Nanobody substitutions against holo-[acyl-carrier-protein] synthase

The target is holo-[acyl-carrier-protein] synthase from Cyberlindnera fabianii: MTVLGIGCDVLKISRIASLVTKHGLGSPFLTRFGHRVLHKSELPTYQQLQDSKDLDGVVRHLSGSWALKEAVYKTLDDSVQEKFRFNEWARGSTSRGRPTILSEIYQQHHPNEEFLASISHDGGILMATVVRQLKKT

The starting nanobody, numbered sequentially along its chain: QVQLQESGGGLVQSGGSLRLSCAASRNSRGIKPNGWYRQAPGNQRELVASIITEDLIVYVDSVKGRFTISRDIAENTVYLQMNSLNPEDTAVYYCKGYPDVWSDIPSYWGKGTQVTVSS

Backbone model:
Amino acid sequence: MTVLGIGCDVLKISRIASLVTKHGLGSPFLTRFGHRVLHKSELPTYQQLQDSKDLDGVVRHLSGSWALKEAVYKTLDDSVQEKFRFNEWARGSTSRGRPTILSEIYQQHHPNEEFLASISHDGGILMATVVRQLKKT
Amino acid sequence: QVQLQESGGGLVQSGGSLRLSCAASRNSRGIKPNGWYRQAPGNQRELVASIITEDLIVYVDSVKGRFTISRDIAENTVYLQMNSLNPEDTAVYYCKGYPDVWSDIPSYWGKGTQVTVSS
């Protein structure tokens, strides 16, 4: 297995929580923020959480996606970083809840690469770690 | 089957106090209760209080200074101490929790407990 890059991001969850509470669920700001950060596949969940007034869910959804995508960015070569868009990368989960991260655009140009991801938290701090590596044939 | 159970609701006179509890069953120990919401008849459900992280607690403005949320980690239980109750606090109070894993897995809600504040 050949590791091509390692990235991690540490995020103070209260920063996201403050942003959400300052502007309020359903606000134009949170709509625009969501569209910048979240992939189209992540938007239905985001909207459902806001519609149900699930403040914790919104904070968790945004925090996880932001931290994970920051970590992905740090694994990438400089030329890819220059064109990086948060909302081009889709966060998901395996059936056991482990995070996944992928860009269809990136994969089309780098079909032999894959990303491994992990998220952990303690003490109000969220940490995301991403490994970019070559696929096994 | 319901995995979160609220208790402590009831009828109380204005100015009185109640303490709500919400526990996850033993079969649901992977779900951590962490917040309270309420819904009065004809209204949308609203946040009352939430422990978002260990050091970040939020309250809706109308309950600040009167309500206190707390958690007993060993008992996997969240509490809401409600003081200086007034009739506007009358609602069904719902407990909310999440799986222990920080993921997209949806939140879980209790069945709710009625709180009625008489004048």

All structures and binding effects here are computed, not measured.

1. W102Y, S103F and I105V, all in CDR3, make the nanobody more likely to bind, by the model. W102 originally lies against target I13, R60, I119, H121 and L126. F103, replacing a barely engaged serine, takes over most of that largely nonpolar patch, while Y102 moves to target G97, R98, P99 and I119. V105 makes no lasting contact. Covering both surfaces with rings plausibly helps, and this variant becomes the template.

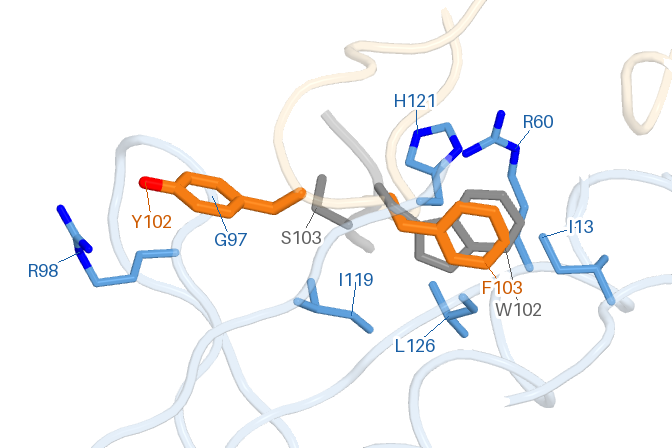
W102Y and S103F near target I13, R60, R98 and H121, with old side chains gray, new ones orange and target residues blue. In every panel, a dashed line is a polar contact in that particular model; the description keeps to bonds found in a majority of the models.

2. With N34R in CDR1, I52P in CDR2 and Y102L, the model finds binding far less likely. No reliable pose emerges, so the cause is unclear. The substitutions remove N34's hydrogen bond partner for target D56 and the ring at 102, and proline may distort CDR2.

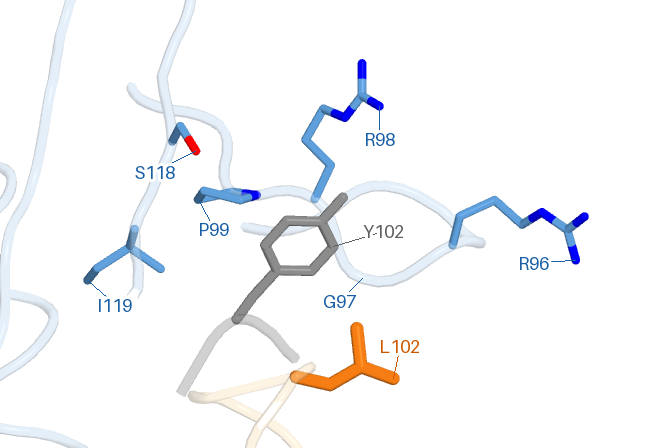
Y102L beside target G97, R98, P99 and I119.

3. Y98H, Y102E and V105M lower the predicted chance of binding. H98 keeps the tyrosine's contact with target R60 but loses D56 and the hydrogen bond to G57's backbone. E102 gains a salt bridge to target R91 but leaves I119, and M105 only grazes the surface. The new charge pair apparently cannot repay the lost packing.

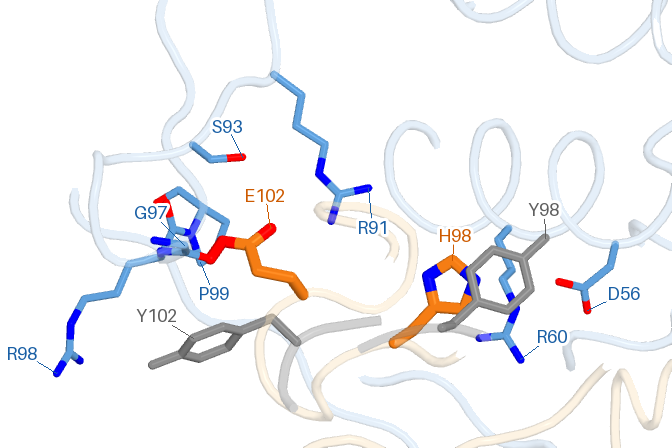
Y102E and Y98H with target D56, R60, R91 and R98.

4. L56F alone, in CDR2, gives a variant the model rates more likely to bind. Leucine reaches target S14 and A17, and phenylalanine extends along the same helix to S18 and T21. A broad ring probably suits this run of small side chains. Elsewhere, binder S50 regains a hydrogen bond to target D56, while Y37 loses one to target D54. This is now the template.

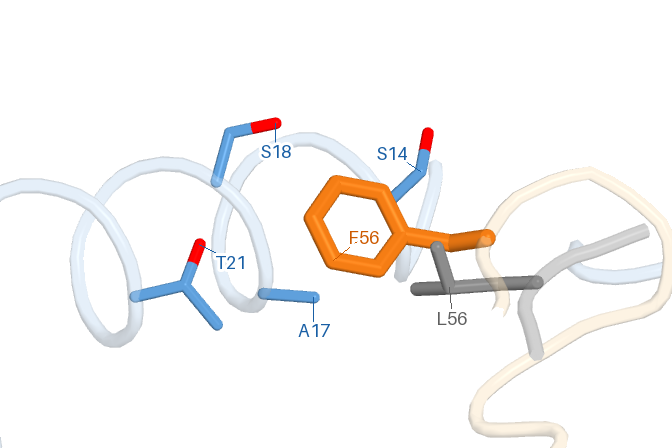
L56F against target S14, A17, S18 and T21.

5. Binding becomes less likely in the model with F56V, P99D and Y102W. V56 gives up target S18 and T21, and D99 loses the proline's backbone hydrogen bond to target R60. W102 covers the same residues as tyrosine, so the losses at 56 and 99 are the more visible suspects.

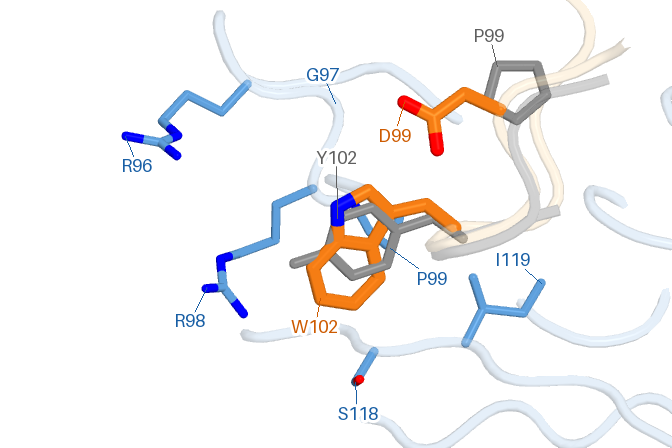
Y102W and P99D, with target G97, R98, P99 and I119.

6. The variant carrying I52A, F56E and Y98N is far less likely to bind, by the model, and has no dependable pose. In the template, I52 rests on target L55 and D56, F56 covers the S14 helix, and Y98 hydrogen-bonds to target D54 and G57. Shrinking or charging all three probably removes too much packing.

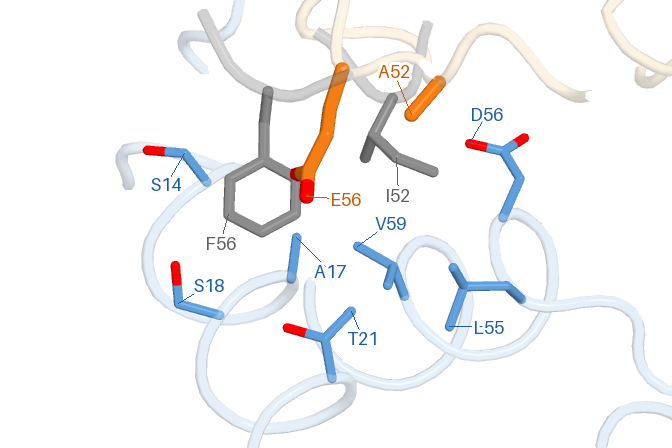
F56E and I52A near target S14, A17, L55 and D56.

7. F56V, Y98R and Y102W leave the nanobody less likely to bind, according to the model. The pose shifts: W102 returns to the patch around target I13 and R60, and F103 loses both residues, suggesting that the rings compete. V56 holds only target S14, while R98 loses the tyrosine's hydrogen bonds and puts positive charge beside target R60.

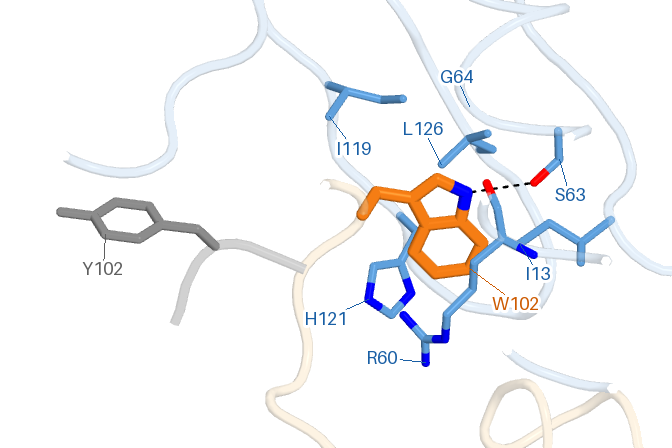
Y102W near target I13, R60, H121 and L126, with the old binder overlaid on the new pose.

8. For N34R, Y102E and F103S, the predicted likelihood of binding falls sharply. Without a trustworthy pose there are no new contacts to read. Losing the rings at both 102 and 103 is a plausible cause, though the substitution at 34, facing target D56, may contribute.

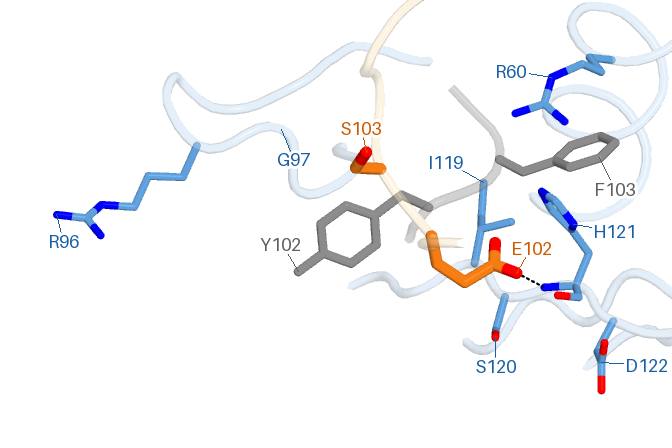
Y102E and F103S near target R60, I119 and H121.

9. S50G in CDR2, with Y102F and D104S, makes predicted binding less likely. G50 cannot supply serine's hydrogen bond to target D56, and F102 stays on target G97 to P99 but slips off I119. S104 preserves the backbone hydrogen bond to target R60, which points toward the other two substitutions.

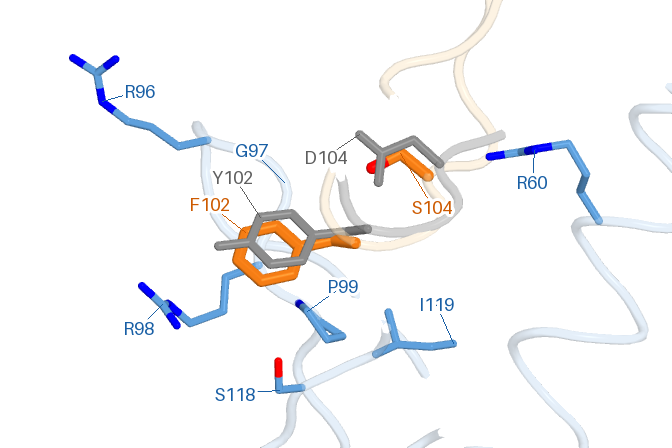
Y102F and D104S with target R60, R98, P99 and I119.

10. Combining S50H, K96Y and F103M makes binding much less likely, by the model. The complex cannot be placed with confidence. The serine that bonds to target D56, the CDR3 lysine that pairs with target D54 and the ring at 103 all go at once, so their effects cannot be separated.

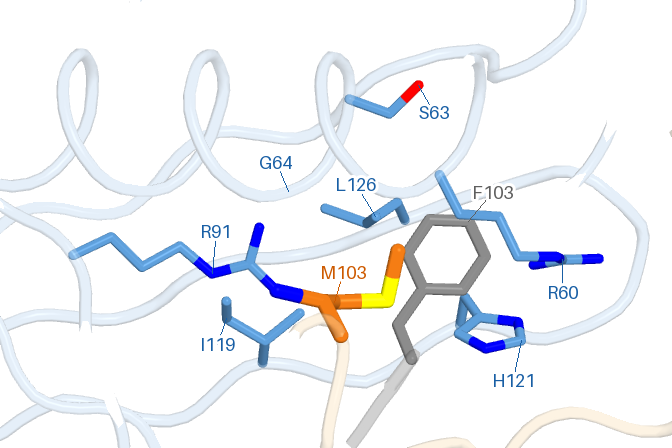
F103M among target R60, I119, H121 and L126.

11. With E54P in CDR2, plus P99D and D104S, the nanobody is more likely to bind, by the model. P54 rests on target G123 as glutamate did, S104 keeps the backbone bond to target R60, and D99 only brushes R60. The clearest gain is at unchanged binder D100, which now forms a salt bridge with R60 and packs on target H121, perhaps because the loop resettles. P99D and D104S each appeared in a losing variant, so context seems to matter. All three pass into the template.

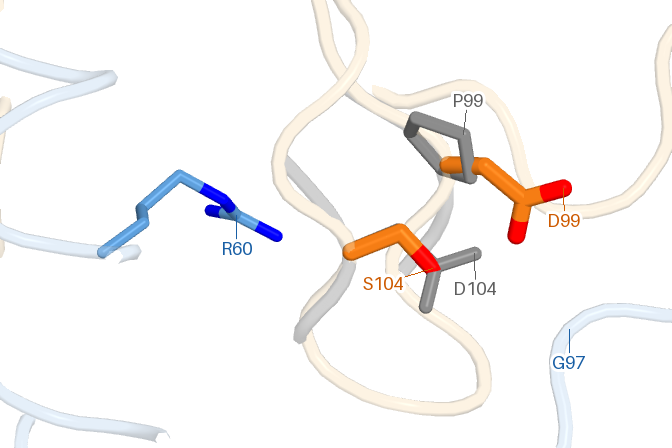
D104S and P99D near target R60 and G97.

12. I51N, I52Q and F103E cut the modelled chance of binding steeply. No pose is credible. I51 hardly meets the target, but I52 packs on target L55 and F103 on the I13 and L126 patch, where polar replacements probably fit poorly.

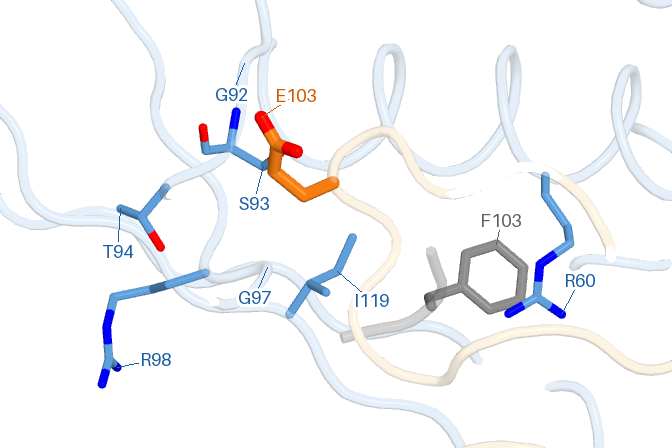
F103E near target R60, G97 and I119, with the variant overlaid on the earlier pose.

13. The model rates a variant with D99E, F103R and S104E far less likely to bind. In a shifted pose, R103 abandons the nonpolar patch for target G97, E104 loses the backbone bond to target R60, and E99 only skims target H121. Arginine's charge may be unwelcome so near R60. Binder S50 and Y98 also let go of target D56.

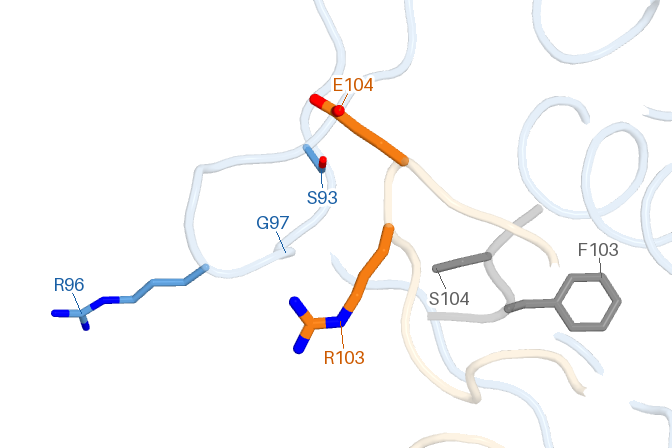
F103R and S104E near target S93, R96 and G97, with the old binder overlaid on the new pose.

14. After D55E in CDR2, F56V and V101R in CDR3, binding is far less likely in the model. E55 gains a hydrogen bond to target S14, but V56 again loses S18 and T21. R101 sits loosely by target R96, a possible repulsion, and Y102 leaves target I119. These modest changes do not fully explain so large a drop.

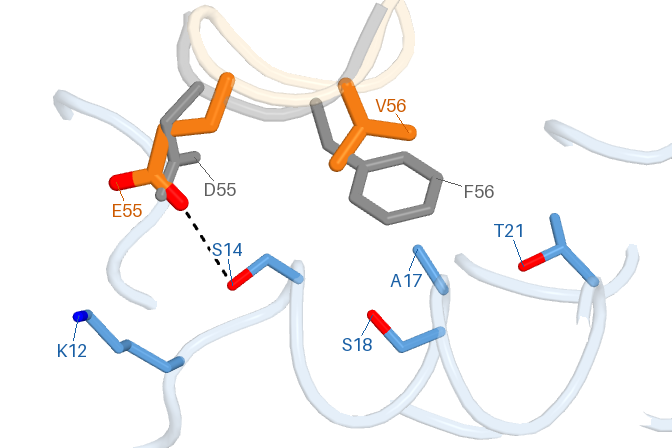
F56V and D55E beside target K12, S14, A17, S18 and T21.

15. N34M, F56W and Y98G yield a variant predicted to be much less likely to bind. M34 touches target D56 without asparagine's hydrogen bond. W56 keeps target A17 and S18 but misses S14 and T21, so a bigger ring need not cover more. G98 forfeits the tyrosine's packing and hydrogen bonds, and binder D100 loses its salt bridge to target R60.

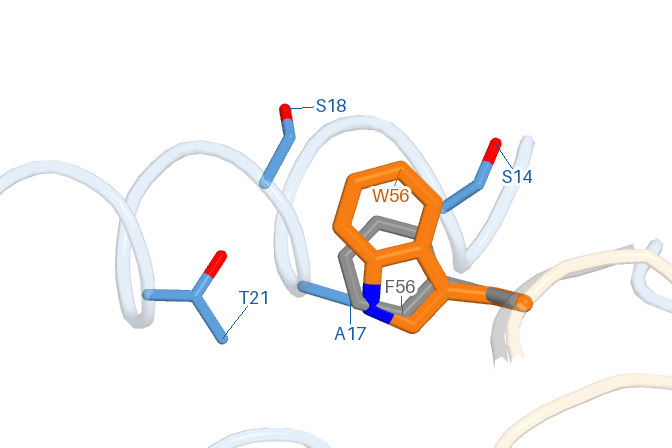
F56W against target S14, A17, S18 and T21.

The best design is variant 11, with E54P, L56F, P99D, W102Y, S103F, D104S and I105V. By the model, it is far more likely to bind than the starting nanobody: QVQLQESGGGLVQSGGSLRLSCAASRNSRGIKPNGWYRQAPGNQRELVASIITPDFIVYVDSVKGRFTISRDIAENTVYLQMNSLNPEDTAVYYCKGYDDVYFSVPSYWGKGTQVTVSS

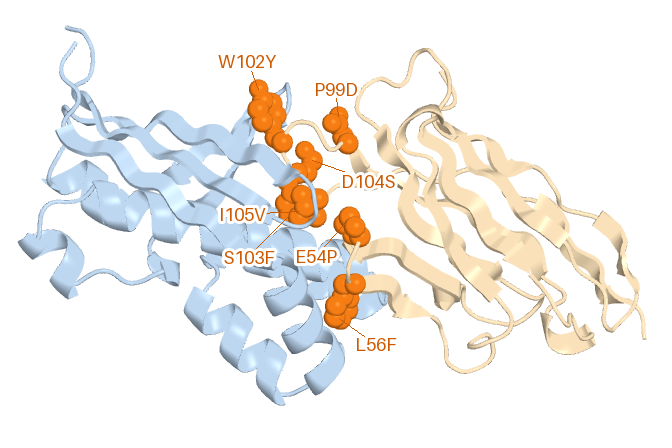
The final complex, with the target pale blue, the binder pale orange and side chains that differ from the start as orange spheres.

The predictions favor aromatic side chains on separate surfaces: binder F103 on target I13, R60, I119, H121 and L126, Y102 along target G97 to P99, and F56 on the helix from target S14 to T21. Only L56F was tested alone, so the other preferences are inferred from combinations.

Around target D54 and D56, they favor hydrogen bond donors and a positive charge, supplied by binder N34, S50, Y98 and K96, with nonpolar I52 and V58 against target L55. Target R60 is best met by Y98's ring, D100's carboxylate and the backbone at 104.

The predictions disfavor charged or small residues at 103, nonaromatic ones at 102, and replacing F56, Y98 or the polar partners of target D54 and D56. A new salt bridge or hydrogen bond does not rescue any variant here that gives up aromatic packing.